# Tuning a nanobody against a YolD-like protein

A phenylalanine on a helix, with a proline and a leucine on a nearby loop, gave a greasy character to one face of a YolD-like family protein from Bacillota. This protein was the target, although the sequence used may represent only one domain of it. The binder was a nanobody of 125 residues. Every structure and binding outcome described here was predicted by computer, and none was measured.

Target sequence: MKEEDRGMKKWAPYKSLIEQGAALNKLRYQKNKIEKPKISNERAEEINSILSFYDNETLAIKYFKDGYLYWIEGKLDKIDPLFKCLEINKHTIAFKDIIEVIKK

Starting nanobody: QVQLVESGGGSVQAGGSLRLSCAASGYTSSLDVLGWFRQAPGKEREGVAALNRVFGSTYYADSVKGRFTVSLDNAKNTVYLQMNSLKPEDTALYYCAASVFGFVVLSRPSRYDYWGQGTQVTVSA

Predicted structure:
């Protein structure tokens, strides 16, 4: 239903309600984005230590992507200190986007 | 193609302060770790302090924590070492070092690709 018109044409009220719901969800997704958190020096030292001495441990990694924080668990498939990224469970995560690393 | 030039060394009485500078030139955009090592007569080269540009983090040897501060001026590609409360044990040749790898390992000088010629720091009792 259009706001100005208040009327809907009688051809897809179900579709119109779905489109309104999708528009609200998109606005909430954009509105809820945060800036990438700064990490403390102590946190950065811990990340540096865990990754530089990696010995096939299972890790939980908190990372930033497009305004949101995520967790992923697994063993590292690759760690690339030249290109400053790692691979875990088929995800590639840049070092700059790592927020926290925990040994499991 | 990368050059590191240290300056600021000298002689000082115990308890005094010095500030070392290291100007980096050449192809520096991939240098993510910049830091300081030192070598006293008859001793092996040891890591003193470093910073990691990827995380914006600093790292210190236990012997200098609370007394030394490493910092970076990105615009000038210059790393500094502020040394306070100097002790005779801090007497050494101080080297600037840099690495293209994204981790700091102060215990492993072999992980650093580029080195300066060193600047002498002498601390009198």
């Amino acid at each position: 239903m259009k706001e100005e018109d208040r009327g809907m044409k009688k051809w897809a009220p179900y579709k119109s309600l779905i489109e309104q719901g999708a528009a609200l969800n998109k606005l909430r997704y954009q509105k809820n984005k945060i800036e990438k958190p700064k990490i403390s020096n102590e946190r950065a030292e811990e990340i540096n230590s865990i990754l530089s001495f990696y010995d096939n441990e299972t890790l939980a990694i908190k990372y930033f992507k497009d305004g949101y924080l995520y967790w992923i668990e697994g063993k590292l498939d690759k760690i690339d200190p030249l290109f400053k990224c790692l691979e875990i469970n088929k995800h590639t995560i840049a070092f700059k986007d790592i927020i926290e690393v925990i040994k499991k | 193609q990368v050059q590191l030039v240290e300056s600021g060394g000298g002689s000082v009485q115990a308890g005094g302060s010095l500030r070392l500078s290291c100007a980096a030139s050449g192809y520096t955009s991939s240098l993510d770790v910049l830091g300081w090592f030192r070598q006293a007569p008859g001793k092996e080269r040891e890591g003193v302090a470093a910073l990691n540009r990827v995380f914006g983090s600093t790292y210190y040897a236990d012997s200098v924590k609370g007394r030394f501060t490493v910092s970076l001026d990105n615009a000038k590609n210059t790393v500094y070492l502020q040394m306070n409360s100097l002790k005779p044990e801090d007497t050494a040749l101080y080297y600037c070092a840099a690495s293209v790898f994204g981790f700091v390992v102060l215990s492993r000088p072999s992980r650093y690709d580029y080195w300066g010629q060193g600047t002498q720091v002498t601390v009198s009792a």

Residues are numbered sequentially along each chain, not by an antibody numbering scheme. In the starting model, all three of the nanobody's binding loops met the target. Asp32 in CDR1 formed a salt bridge with the target's Lys84. CDR2 lay against the target's helical residues, including Asn41, Ala44 and Phe95, while CDR3 reached from its Pro81 and Leu82 across to Asn48 and Leu51.

Each trial made one substitution in the nanobody and was compared with the baseline, the best design up to that point.

## 1. Ser57Ala

Ser57Ala was predicted to weaken binding. Ser57, in CDR2, only grazed the target's Asn41 and Ala44, and with alanine there the complex could not be modelled reliably. The two side chains differ by a single hydroxyl, which may have helped shape the loop, but such faint contacts did not explain the loss. Serine stayed.

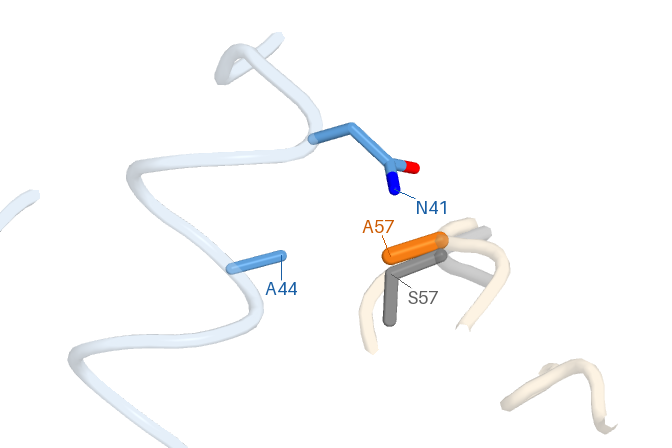
Ser57Ala near the target's Asn41 and Ala44, with the old side chain in gray, the new one in orange and target residues in blue. Dashes in these pictures mark polar contacts in a single prediction; some don't hold up in repeat predictions, and the text doesn't count them.

## 2. Phe101Asn

The predicted effect of Phe101Asn was negative. In CDR3, the phenylalanine ring had rested against the target's Pro81 and Leu82, whereas the asparagine variant had no dependable placement. Those target side chains are nonpolar, so a short amide probably covered them poorly and found no hydrogen-bonding partner in return. The baseline was unchanged.

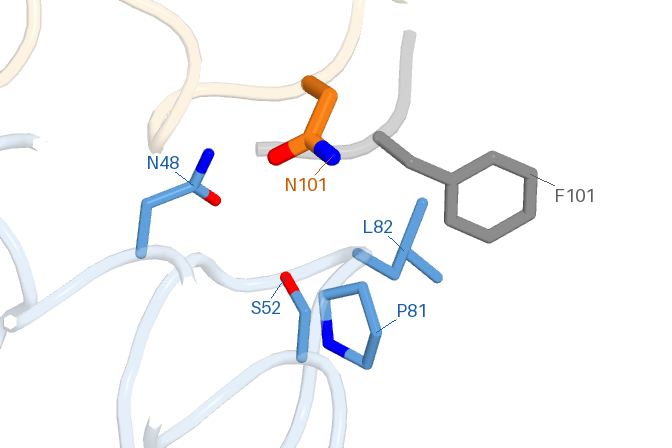
Phe101Asn with the target's Asn48, Ser52, Pro81 and Leu82.

## 3. Val104Thr

Val104Thr was predicted to be very harmful and was discarded. Val104, in CDR3, had hydrogen-bonded through its backbone to the target's Asn48; after the substitution, the binding geometry was uncertain. Threonine has nearly the same shape and could in principle make the same bond, so that contact did not account for the result. The nonpolar valine may have helped hold the loop in position.

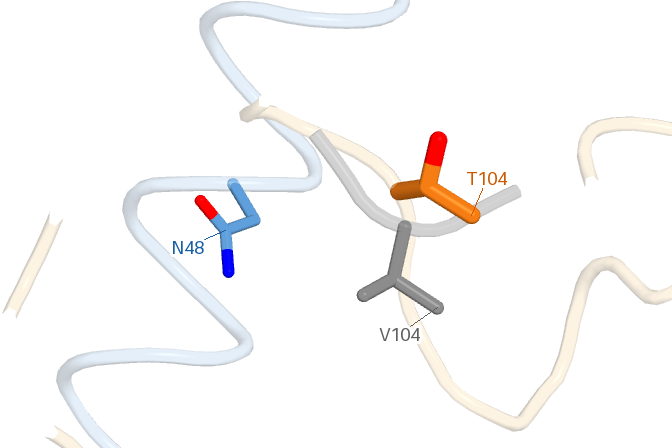
Val104Thr beside the target's Asn48.

## 4. Val54Phe

For Val54Phe, the predicted effect was strongly negative. The compact valine in CDR2 had nestled against the target's Phe95 and Lys96, and no trustworthy arrangement emerged with phenylalanine. Both residues are hydrophobic, which points to size or shape: the ring was probably too bulky for the space. Valine was retained.

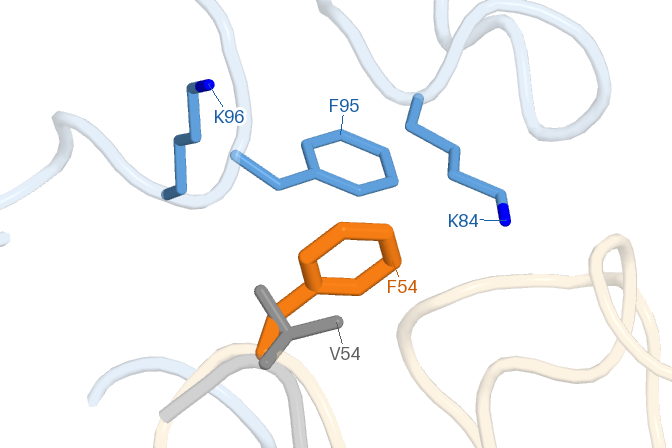
Val54Phe with the target's Lys84, Phe95 and Lys96.

## 5. Gly56Asp

Gly56Asp was predicted to strengthen binding, and it became the new baseline. Gly56, in CDR2, had only brushed the target's Asn41, and aspartate made no consistent contact with the target at all. The gain therefore had no visible explanation at the interface. Aspartate suits many tight turns and is less flexible than glycine, so it may have steadied the loop.

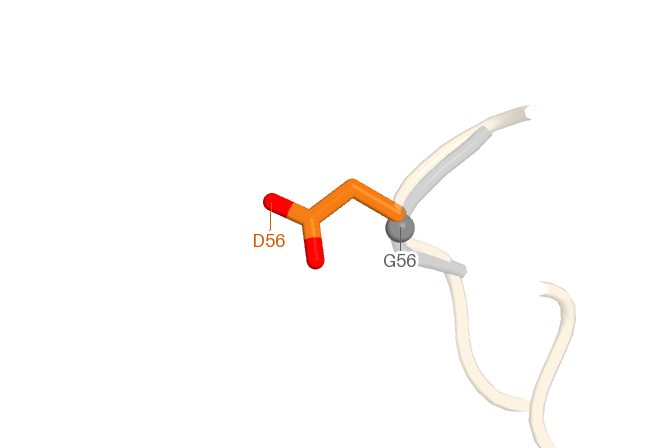
Gly56Asp, with no target residue close enough to be drawn.

## 6. Phe55Leu

Phe55Leu had a negative predicted effect and was not kept. In the baseline, this CDR2 ring lay against the target's Ile47 and Phe95. Leucine lost both partners and touched Asn48 instead. Trading hydrophobic neighbours for a polar one suggested that the smaller side chain could not reach or fill the same patch.

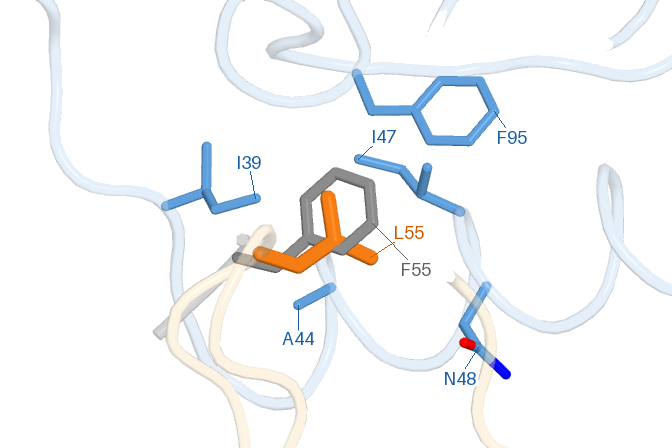
Phe55Leu with the target's Ile39, Ala44, Ile47, Asn48 and Phe95.

## 7. Ser99Gly

Ser99Gly was predicted to weaken binding severely. Ser99 had no lasting contact with the target, yet the glycine variant could not be placed with any certainty. The cause was presumably indirect. Ser99 directly precedes the stretch of CDR3 that meets the target, and glycine may have made that stretch too mobile. Serine remained.

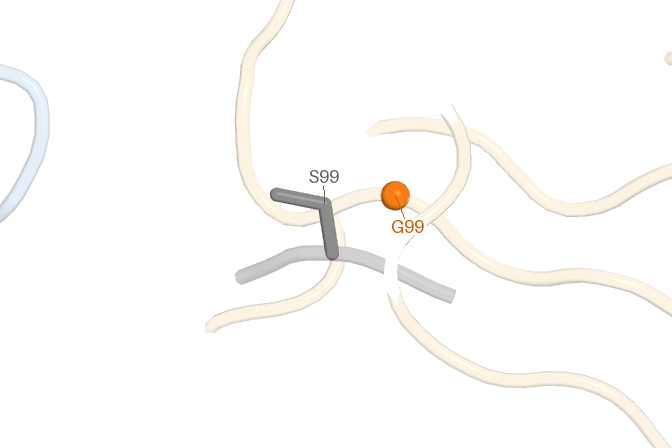
Ser99Gly, which has no target residue near enough to show.

## 8. Asp32Asn

Asp32Asn was predicted to do great harm, so the baseline stood. Asp32, in CDR1, had leaned against the target's Lys84 and formed a salt bridge with it; with asparagine, no convincing complex appeared. Asparagine keeps roughly the same size and shape but has no charge. The comparison thus suggested that the negative charge opposite this lysine was what mattered.

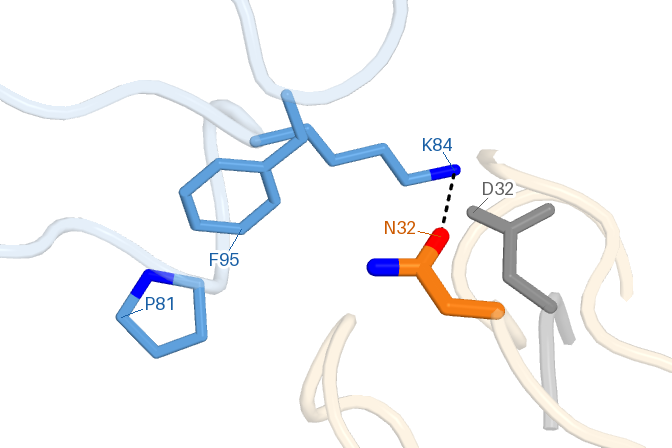
Asp32Asn with the target's Pro81, Lys84 and Phe95.

## 9. Phe101Tyr

The predicted effect of Phe101Tyr was positive, and it joined Gly56Asp in the baseline. Phenylalanine had touched the target's Pro81 and Leu82. Tyrosine kept the Pro81 contact, though not the Leu82 one in this model, and the nanobody's Ser30 gained a backbone hydrogen bond to the target's Lys84.

Taken with the asparagine result, this suggested that the position favored a ring against the proline but could accommodate a polar tip. The new bond may also have contributed.

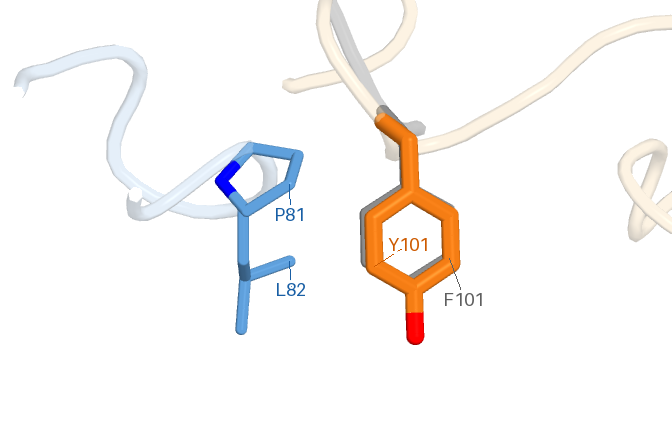
Phe101Tyr against the target's Pro81 and Leu82.

## 10. Phe103His

Phe103His was predicted to weaken binding sharply and was dropped. Phe103, in CDR3, had been surrounded by the target's Asn48, Leu51, Ser52, Ile79, Pro81 and Phe95. The histidine variant gave no reliable model of the complex. Much of this pocket is nonpolar, and burying histidine's ring nitrogens there without good partners was probably costly.

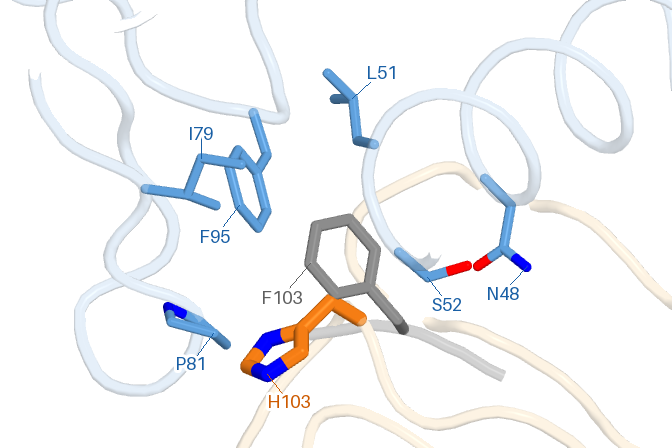
Phe103His, laid onto the earlier design's pose, with the target's Asn48, Leu51, Ser52, Ile79, Pro81 and Phe95.

## 11. Ser57His

With Ser57His, the predicted effect was heavily negative. Serine's light touch on the target's Asn41 and Ala44 gave way to a complex whose arrangement was unresolved. Histidine may have crowded the target's helix, but crowding could not explain the earlier loss with alanine. A need for serine's small, polar side chain would fit both results. The baseline kept it.

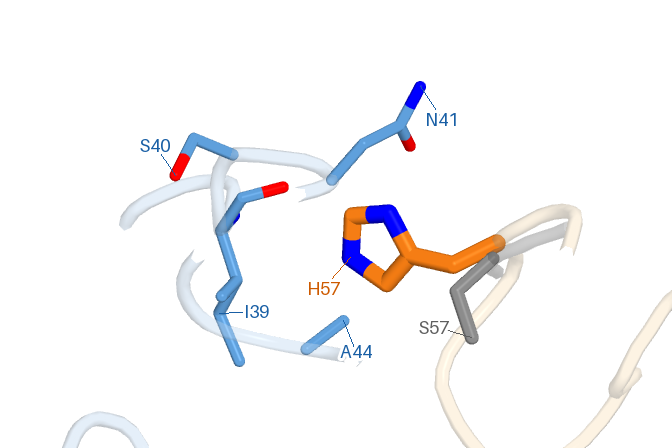
Ser57His with the target's Ile39, Ser40, Asn41 and Ala44.

## 12. Phe103Tyr

Phe103Tyr was predicted to be highly harmful and was set aside. Phenylalanine had occupied the pocket bordered by the target's Leu51, Ile79, Pro81 and Phe95, while the tyrosine variant found no well-defined position. The extra hydroxyl probably brought unwanted length and polarity into an enclosed space. The same chemical change had been predicted to help at position 101, a reminder that a substitution is only conservative relative to its surroundings.

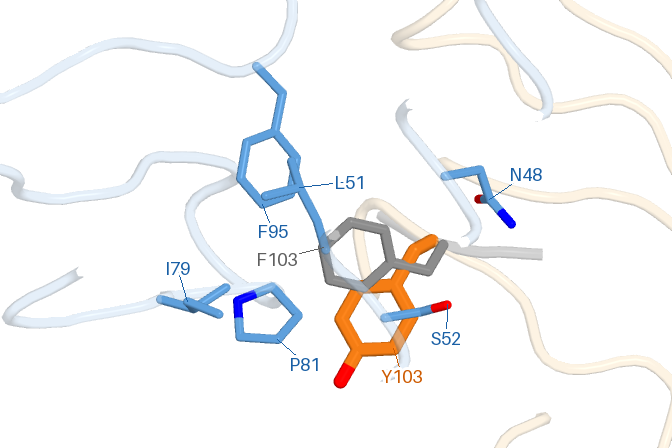
Phe103Tyr, overlaid on the earlier design's pose, among the target's Asn48, Leu51, Ser52, Ile79, Pro81 and Phe95.

## 13. Phe103Leu

Phe103Leu was predicted to be helpful, and it entered the baseline alongside Gly56Asp and Phe101Tyr. Leucine preserved the contacts with the target's Asn48, Leu51, Pro81 and Phe95 but gave up those with Ser52 and Ile79. Set beside histidine and tyrosine, it implied that the pocket favored a wholly nonpolar side chain and did not require a ring. Leucine may simply have fitted with less strain than phenylalanine, despite touching less of the target.

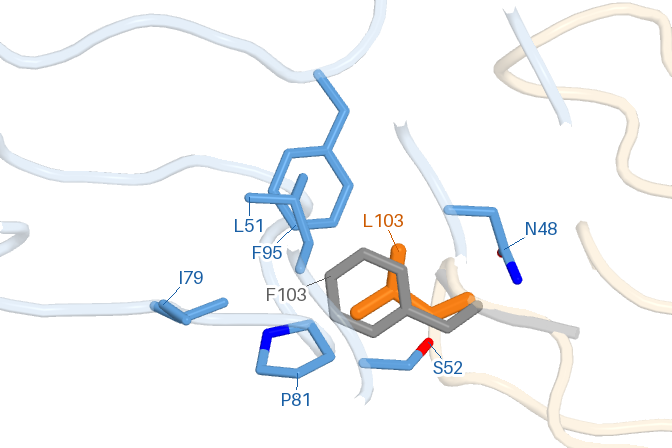
Phe103Leu with the target's Asn48, Leu51, Ser52, Ile79, Pro81 and Phe95.

## 14. Arg108Asn

Arg108Asn was predicted to be harmless but brought no clear gain, so arginine stayed. Neither side chain at this CDR3 position engaged the target consistently. Removing the positive charge presumably mattered little because it had no target partner to lose.

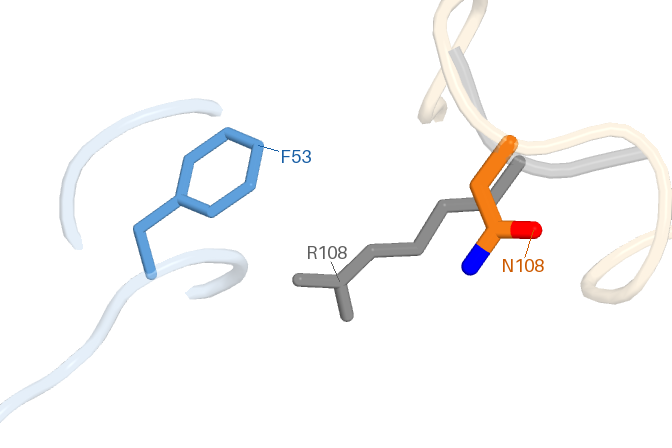
Arg108Asn with the target's Phe53.

## 15. Ser57Ala

Ser57Ala, now tried on the updated baseline, was again predicted to weaken binding. This time the complex could be modelled, and alanine skimmed the target's Asn41 and Ala44 just as serine had. The unchanged contacts offered no explanation. A loss in both backgrounds did support the idea that the hydroxyl served the CDR2 loop itself, and serine was retained.

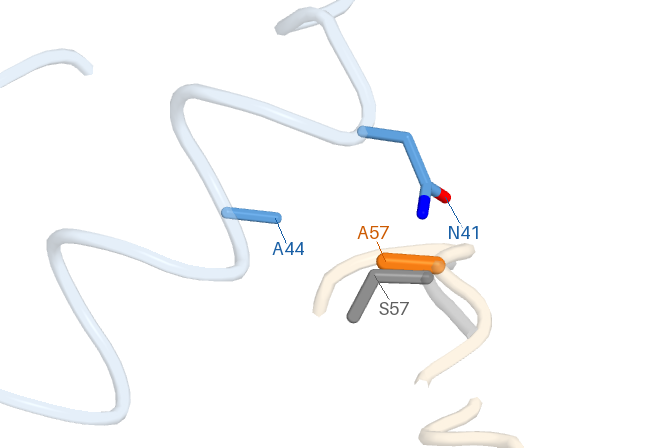
Ser57Ala in the updated baseline, near the target's Asn41 and Ala44.

## 16. Thr58Phe

The predicted effect of Thr58Phe was roughly neutral, and the baseline did not change. Thr58, in CDR2, had hydrogen-bonded to the target's Asn41 through both its backbone and its side chain. Phenylalanine kept only the backbone bond. The hydroxyl therefore seemed dispensable, perhaps because an exposed hydrogen bond gains little over bonding to water.

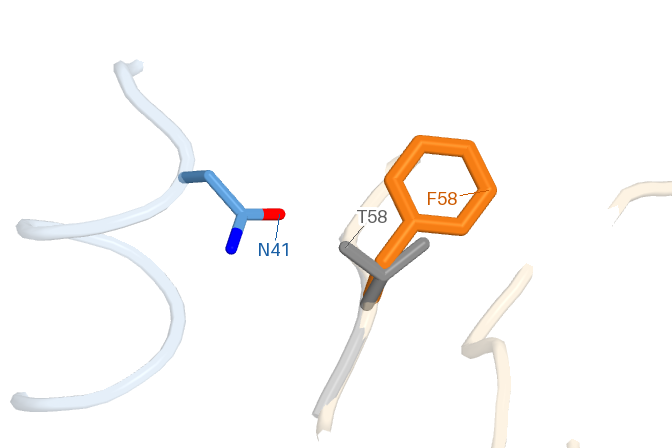
Thr58Phe beside the target's Asn41.

## 17. Val100Thr

Val100Thr left predicted binding about where it was and was not adopted. In CDR3, threonine maintained valine's backbone hydrogen bond to the target's Lys84 but lost its contact with Leu82. The neighbouring Tyr101, which touched Leu82 in this baseline, lost that contact too. Covering this target leucine thus appeared to matter little while the backbone bond held.

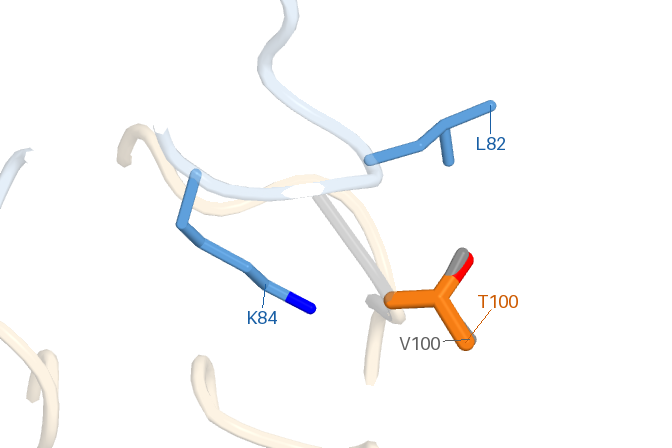
Val100Thr with the target's Leu82 and Lys84.

## The resulting design

The best design carried Gly56Asp/Phe101Tyr/Phe103Leu. It was predicted to bind far better than the starting nanobody, although confidence in its modelled interface was only moderate.

Final nanobody: QVQLVESGGGSVQAGGSLRLSCAASGYTSSLDVLGWFRQAPGKEREGVAALNRVFDSTYYADSVKGRFTVSLDNAKNTVYLQMNSLKPEDTALYYCAASVYGLVVLSRPSRYDYWGQGTQVTVSA

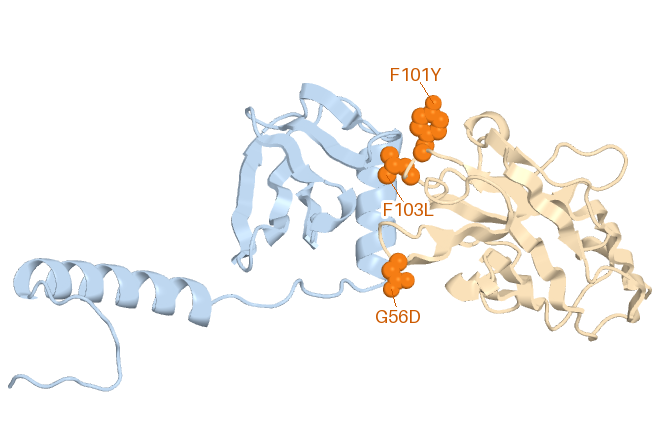
The whole final complex, with the target in pale blue, the nanobody in pale orange and the side chains that differ from the start as orange spheres.

## What this target wants from a binder

The predictions favored nonpolar side chains of the right size around the target's Phe95. On the nanobody, that meant a compact valine at 54, a phenylalanine at 55 reaching the target's Ile47, and a leucine at 103 in the pocket by its Leu51 and Pro81. They also favored an aromatic ring at 101, preferably tyrosine, against the target's Pro81, and a negative charge at 32 opposite its Lys84.

Backbone hydrogen bonds completed the modelled interface, from nanobody positions 58, 100, 102 and 104 to the target's Asn41, Lys84, Pro81 and Asn48, respectively. The nanobody's Tyr59 lay against the target's Glu45 and Asn48 but was never varied. Positions 58, 100 and 108 tolerated the replacements tried, whereas Asp56, Ser57, Ser99 and Val104 were preferred, possibly for their effects on loop shape.

The changes to avoid, according to the predictions, were polar rings at 103, a bulky ring at 54, smaller side chains such as leucine at 55 or asparagine at 101, and loss of the charge at 32. Even modest changes at 57, 99 and 104 were predicted to be harmful, although those side chains made little or no contact with the target.